A binder that covers exposed aromatic and aliphatic side chains must also accommodate the polar groups among them, which give up water when buried. The site considered here, on a Knr4/Smi1-like domain-containing protein from Xanthomonadales, posed this problem to a nanobody across a surface of loops, strands and helices.

Target sequence: MNTLSAIAEIEKTFGFKLPAHYRLFLTERSDDLVESIEIDALVDWARGPTATVDCLYSGKSILQNDASGCSCDRERRMLIIGYSVFGAYLYLCWAQEQLGRIFFREPFQDGTYYLVANSFKDFLARSRPIVYNDEA

Starting nanobody: QVQLQESGGGLVQPGGSLRLSCAASGSFSSYVNWGWYRQAPGKQREPVAISVRTGRLVYAEPVKGRFTISRDNAQNKVYLQMNSLKPEDTAVYYCWLHNLDPLSHSWGQGTQVTVSS

Every structure and every verdict on binding below came from computation, with no experimental measurement behind it. Residues are numbered sequentially along each chain, not by an antibody scheme. All mutations were in the nanobody, and target residues are identified as such.

## Variant 1: S29->T/V52->A/H105->Q

The first variant changed one residue in each of CDR1, CDR2 and CDR3. The starting nanobody could not be placed reliably on the target, so the old residues had no assignable contacts. Computed binding went up, and this became the best design so far.

Q105 hydrogen-bonded to target Y89 and the backbone of target G87, while A52 grazed target V85 and T29 found no lasting partner. The glutamine amide may have helped fix the pose, although its contribution was not isolated.

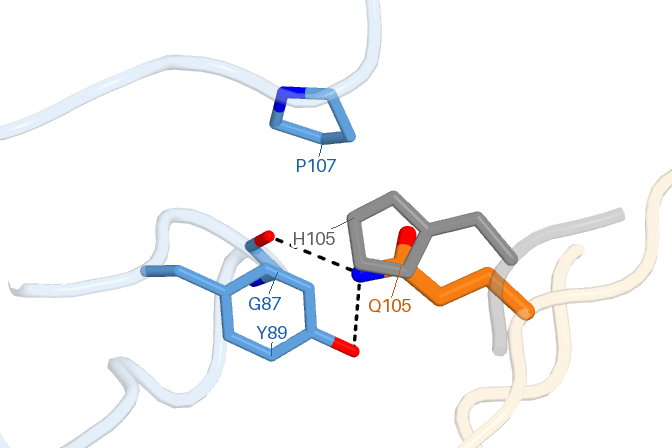
H105->Q near target G87, Y89 and P107, with the old side chain in gray, the new one in orange and target residues in blue. These views use one predicted model apiece and draw its polar contacts as dashes; the discussion ignores those that don't recur across predictions.

## Variant 2: S30->T

S30 in CDR1 made no consistent contact with the target. With threonine there, the design scored about level with the best design so far, and the mutation was not kept.

T30 was equally unengaged, which probably explains why an extra methyl group mattered little. Elsewhere, nanobody R56 gained a hydrogen bond to target S36 and a salt bridge to target D54, with no clear predicted benefit.

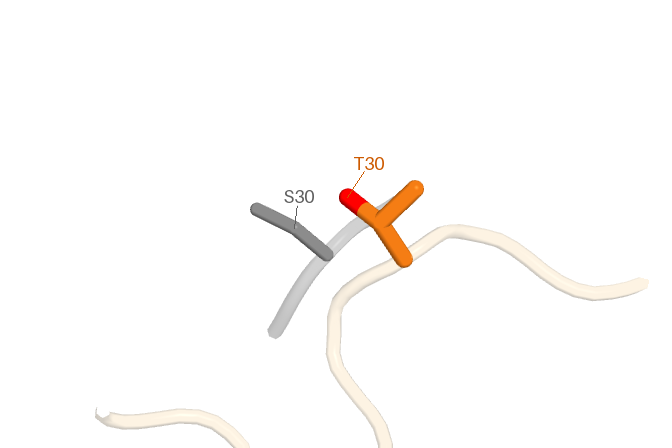
S30->T, with no target residue near enough to be drawn.

## Variant 3: R53->S/P102->R/S104->I

R53 in CDR2 had brushed target V34 and Y83. In CDR3, P102 had grazed target S68, and S104 had no regular partner. The predicted effect was positive, and all three mutations were carried forward.

Neither S53 nor I104 held a contact, and R102 only just reached target C70. Nanobody L103 gained a backbone hydrogen bond to target Y89, while nanobody P47 and H98 lost their packing against target R47 and Y83, respectively. The benefit may therefore have come indirectly, through a reseating of CDR3.

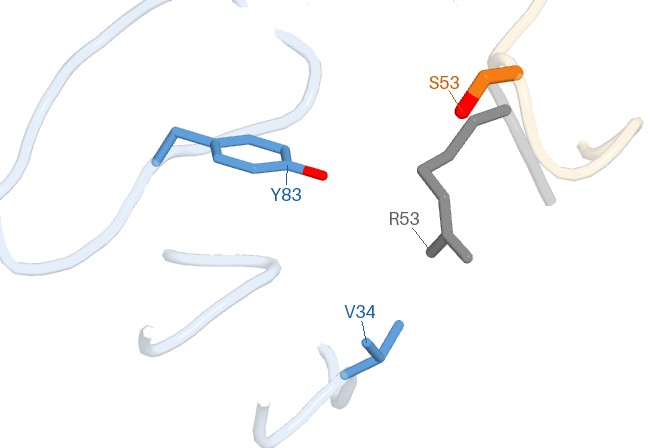
R53->S beside target V34 and Y83.

## Variant 4: L103->Y

L103 in CDR3 lay against target C70 and Y89, and its backbone hydrogen-bonded to the latter. Tyrosine made the nanobody less likely to bind, by the model, so leucine stayed.

Y103 kept the backbone bond, but its ring lay against target Y57 and N65, with a hydrogen bond to that asparagine. Nanobody P47 also regained contact with target R47. These additions apparently did not repay the loss of leucine's nonpolar fit.

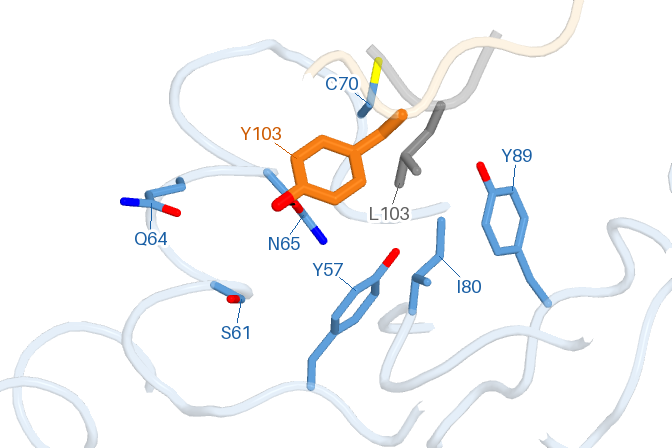
L103->Y among target Y57, N65, C70, I80 and Y89.

## Variant 5: Y31->E/V58->R

Y31 in CDR1 had lightly touched target Y83, and V58 in CDR2 had rested against target F86 and Y132. The variant scored far below the best design so far and was dropped.

No reliable complex emerged. Replacing a compact hydrocarbon with a long, charged chain beside two aromatic rings was a plausible cause, but the new charge at position 31 could also have contributed.

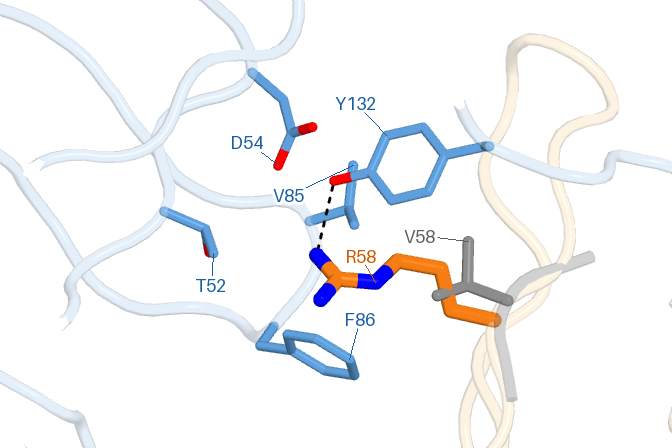
V58->R near target D54, V85, F86 and Y132.

## Variant 6: N33->V/V58->D/L103->I

N33 in CDR1 had skimmed target Y83, S84 and V85. V58 had met target F86 and Y132, and L103 had engaged target C70 and Y89. Computed binding went down sharply, and none of the mutations was retained.

The model could not settle on a pose. Aspartate is costly to remove from water and probably suited the aromatic neighbors of position 58 poorly, though either accompanying mutation might share the blame.

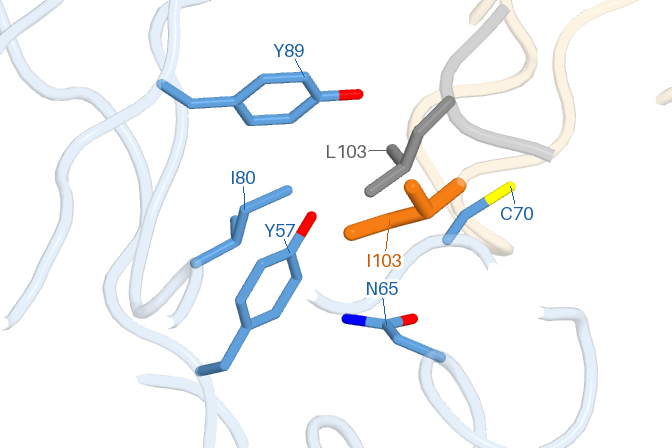
L103->I with target Y57, N65, C70, I80 and Y89.

## Variant 7: R56->G/D101->P/R102->Y

R56 in CDR2 had formed a hydrogen bond to target S36 and a salt bridge to target D54 while leaning on target Y132. D101 and R102 had only brushed target C70. The combination was expected to hurt severely and was discarded.

The nanobody's placement became uncertain. Glycine removed a side chain that supplied charge, hydrogen-bond donors and packing surface together, and proline may separately have distorted CDR3.

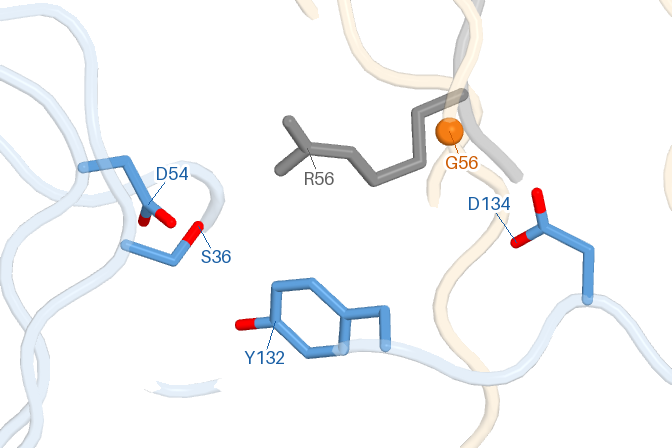
R56->G beside target S36, D54, Y132 and D134.

## Variant 8: Q105->N

Q105 sat against target G87 and hydrogen-bonded to its backbone. Shortening the side chain by one methylene had a strongly negative predicted effect, and glutamine was kept.

N105 still bonded to that backbone but lost the packing. Nanobody H98 now met target G87, and nanobody W107 met target P107. This single mutation suggested that the amide needed glutamine's reach to combine its hydrogen bond with a close fit.

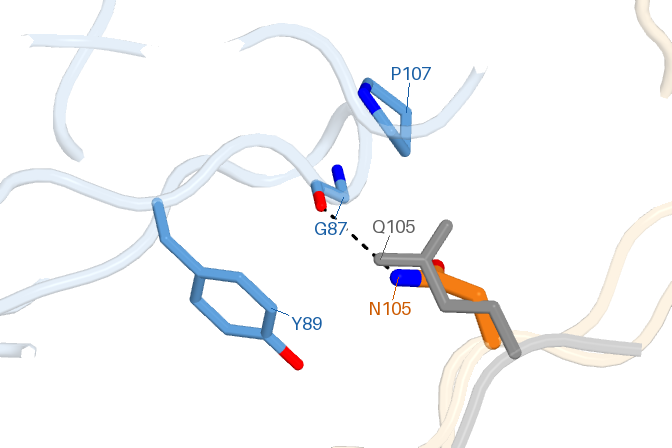
Q105->N near target G87, Y89 and P107.

## Variant 9: S30->T/Y31->N

Of these CDR1 neighbors, S30 had no persistent contact and Y31 made a glancing one with target Y83. The pair scored above the best design so far and was adopted.

Neither new residue engaged the target consistently, so the contacts did not explain the gain. The earlier neutrality of S30->T pointed tentatively to Y31->N, but that comparison had been made in a different background.

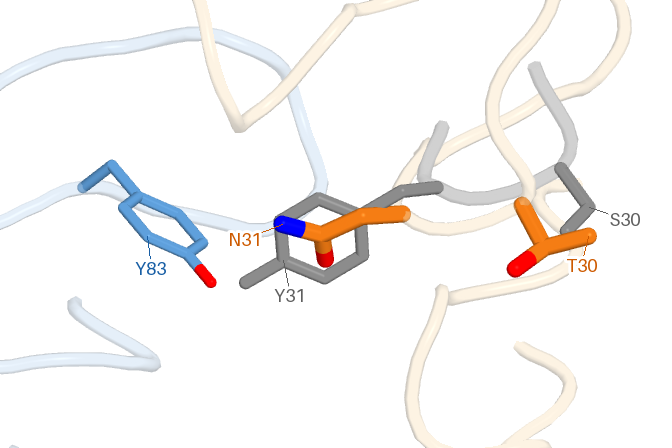
S30->T/Y31->N with target Y83.

## Variant 10: A52->W/R56->L/R102->W

A52 had grazed target V85, and R102 had grazed target C70. R56 still engaged target S36, D54 and Y132. By the model, the variant was far less likely to bind, and it was set aside.

It yielded no dependable pose. Leucine could not reproduce arginine's polar bonds, a loss shared with R56->G, and either tryptophan may have been too bulky for the available space.

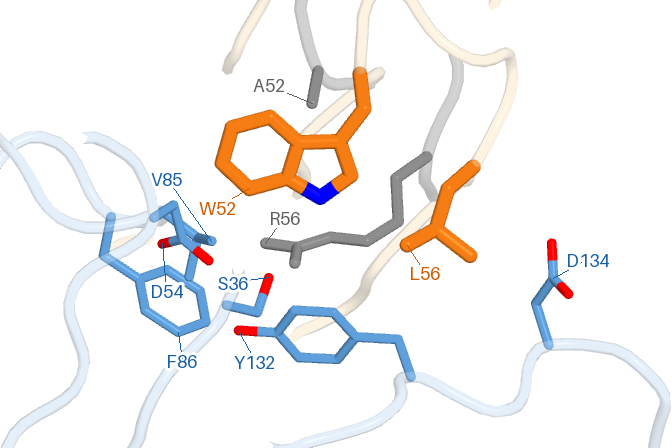
A52->W/R56->L among target S36, D54, V85, F86 and Y132.

## Variant 11: I50->L/R102->N/L103->F

I50 in CDR2 had rested on target F86, R102 had brushed target C70, and L103 had nestled among target C70, I80 and Y89. Computed binding fell steeply, leaving the best design so far unchanged.

L50 met target V85 and F86, and N102 skimmed target S68 and C70. Nanobody Y37 and H98 gained packing with target F86 and Y83, respectively. F103 made a backbone hydrogen bond to target Y89, but its ring lay against target Y57, Q64 and N65. As with tyrosine, leaving leucine's niche was a likely cost, though not isolated here.

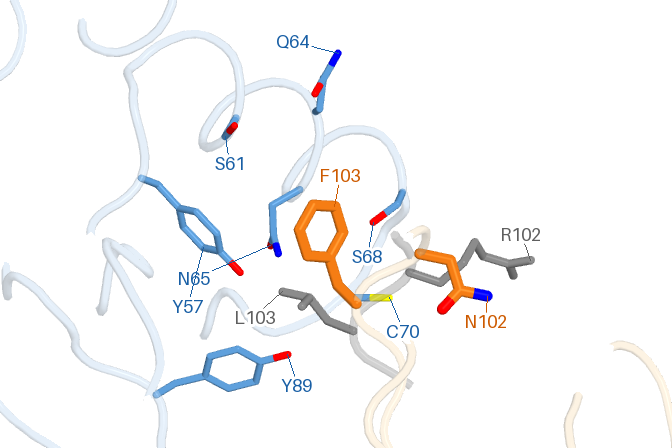
R102->N/L103->F near target Y57, Q64, N65, S68, C70 and Y89.

## Variant 12: N33->D

N33 made only marginal contact with target Y83, S84 and V85. Exchanging its amide for a carboxylate was expected to help, and the mutation joined the best design so far.

D33 settled more firmly against target V85. The two side chains are nearly the same size, so a subtle shift in loop position or electrostatics may have been responsible. No salt bridge to the target appeared that would explain a preference for the charge.

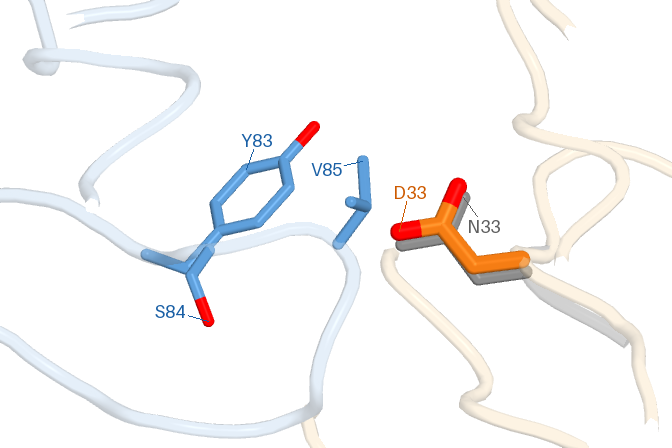
N33->D beside target Y83, S84 and V85.

## Variant 13: L103->M

L103 fitted against target C70, I80 and Y89, with a backbone hydrogen bond to that tyrosine. The methionine variant scored far below the best design so far and was rejected.

M103 retained those packing partners and also reached target Y57 and N65, but the backbone bond disappeared. The longer, more flexible chain probably held the loop less precisely despite its wider reach.

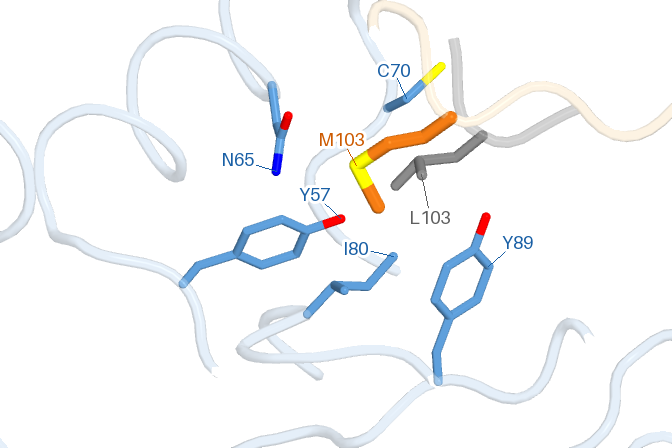
L103->M among target Y57, N65, C70, I80 and Y89.

## Variant 14: L57->A/Q105->N

L57 in CDR2 had leaned on target A136, while Q105 had both packed against target G87 and bonded to its backbone. The predicted effect was strongly negative, and neither mutation was kept.

The nanobody took a different pose. A57 had no stable partner, and N105 made backbone hydrogen bonds to target N65 and S68, with a further bond to that serine. Shortening side chains in two separate loops may have released the earlier arrangement.

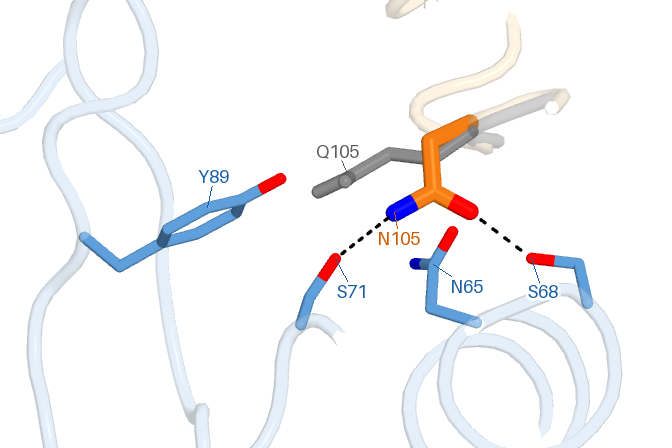
Q105->N near target N65, S68, S71 and Y89, with the old nanobody laid onto the new pose.

## Variant 15: D33->H/V58->R/D101->F

D33 had adjoined target V85, V58 had rested on target F86, and D101 had skimmed target S68 and C70. Together the mutations were expected to hurt greatly, and they were dropped.

No trustworthy pose remained. A charge at position 58 again accompanied the loss of a defined complex, although the new rings at positions 33 and 101 offered other explanations.

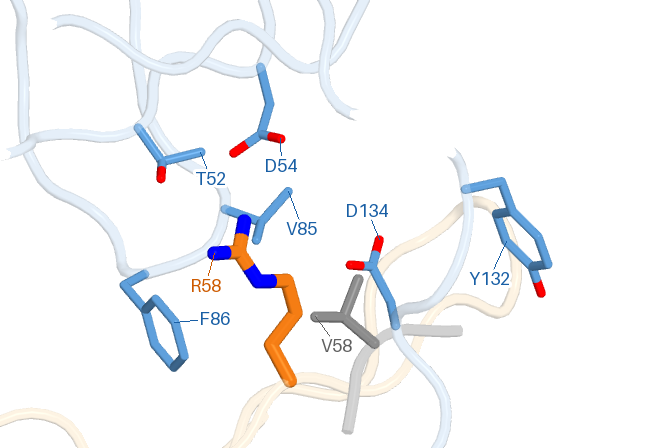
V58->R with target D54, V85, F86, Y132 and D134.

## Variant 16: D33->E/I50->L

D33 and I50 lay against the adjacent target residues V85 and F86, respectively. Computed binding dropped a long way, and both old residues stayed.

The model no longer placed the nanobody with confidence. L50 had been compatible with a defined pose in variant 11, which cast some suspicion on glutamate's extra length. That variant had also scored poorly, however, so leucine was not cleared.

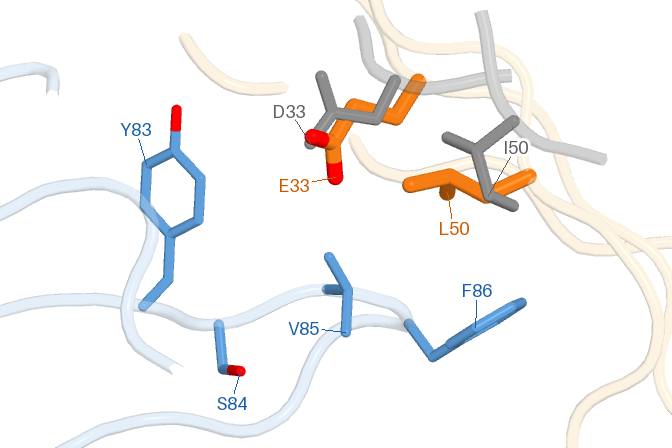
D33->E/I50->L along target Y83, S84, V85 and F86.

## Variant 17: L57->I/V58->P/L103->I

L57 had contacted target A136, V58 target F86, and L103 target C70, I80 and Y89. The variant was much less likely to bind, by the model, and was not adopted.

I57 made a backbone hydrogen bond to target D134, and P58 met target F86 and D134. Nanobody A52 replaced D33 against target V85, and nanobody Q105 gained a bond to target Y89. I103 kept its packing with target C70 and Y89 and reached target Y57 and N65, but lost target I80 and the backbone bond. Branching nearer the backbone may have spoiled this fit, though the CDR2 changes could also have mattered.

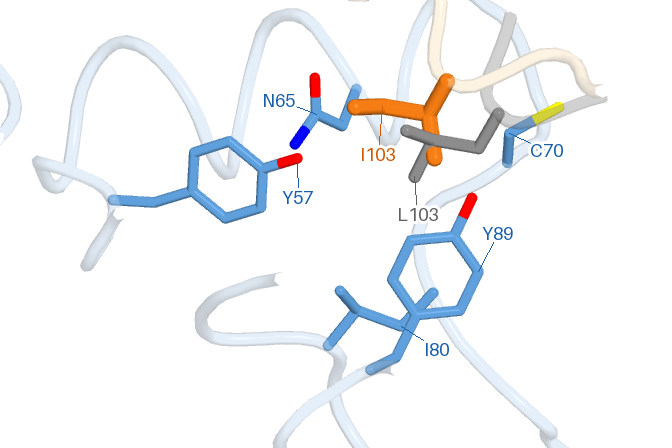
L103->I near target Y57, N65, C70, I80 and Y89.

## What the predictions favored

Variant 12 was the best design overall and, by the model, far more likely to bind than the start, with a confidently predicted interface. It carried S29->T/S30->T/Y31->N/N33->D/V52->A/R53->S/P102->R/S104->I/H105->Q.

Final sequence: QVQLQESGGGLVQPGGSLRLSCAASGSFTTNVDWGWYRQAPGKQREPVAISASTGRLVYAEPVKGRFTISRDNAQNKVYLQMNSLKPEDTAVYYCWLHNLDRLIQSWGQGTQVTVSS

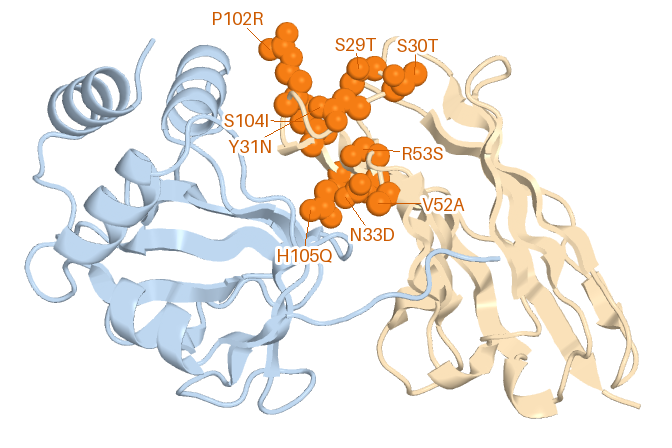
The final complex, with the target in pale blue, the nanobody in pale orange and side chains that differ from the start as orange spheres.

The predictions favored a largely nonpolar cover for the target segment from Y83 to Y89. Nanobody Y37, P47, I50, V58 and W96 surrounded target F86, with Y37 also bonding to its backbone. Nanobody L100 covered target Y83, H98 engaged target Y89, and the framework residues Y37 and W107 met target F108. Of these nanobody positions, only 50 and 58 were varied.

Single mutations gave the clearest preferences. Position 103 favored leucine, fitted against target C70, I80 and Y89, over tyrosine or methionine. Position 105 favored glutamine over asparagine at target G87, and position 33 favored aspartate over asparagine beside target V85. Combined mutations gave weaker support for isoleucine at 50, leucine at 57 against target A136, valine at 58 and arginine at 56. In the final model, that arginine engaged target S36 and Y132 and formed its salt bridge with target D134.

The changes to avoid, on this computed evidence, were reshaping L103, shortening Q105 and, less certainly, placing a charge at 58 or removing the polar end of R56. Side chains that matched the local length and shape were favored over those that merely reached more of the target.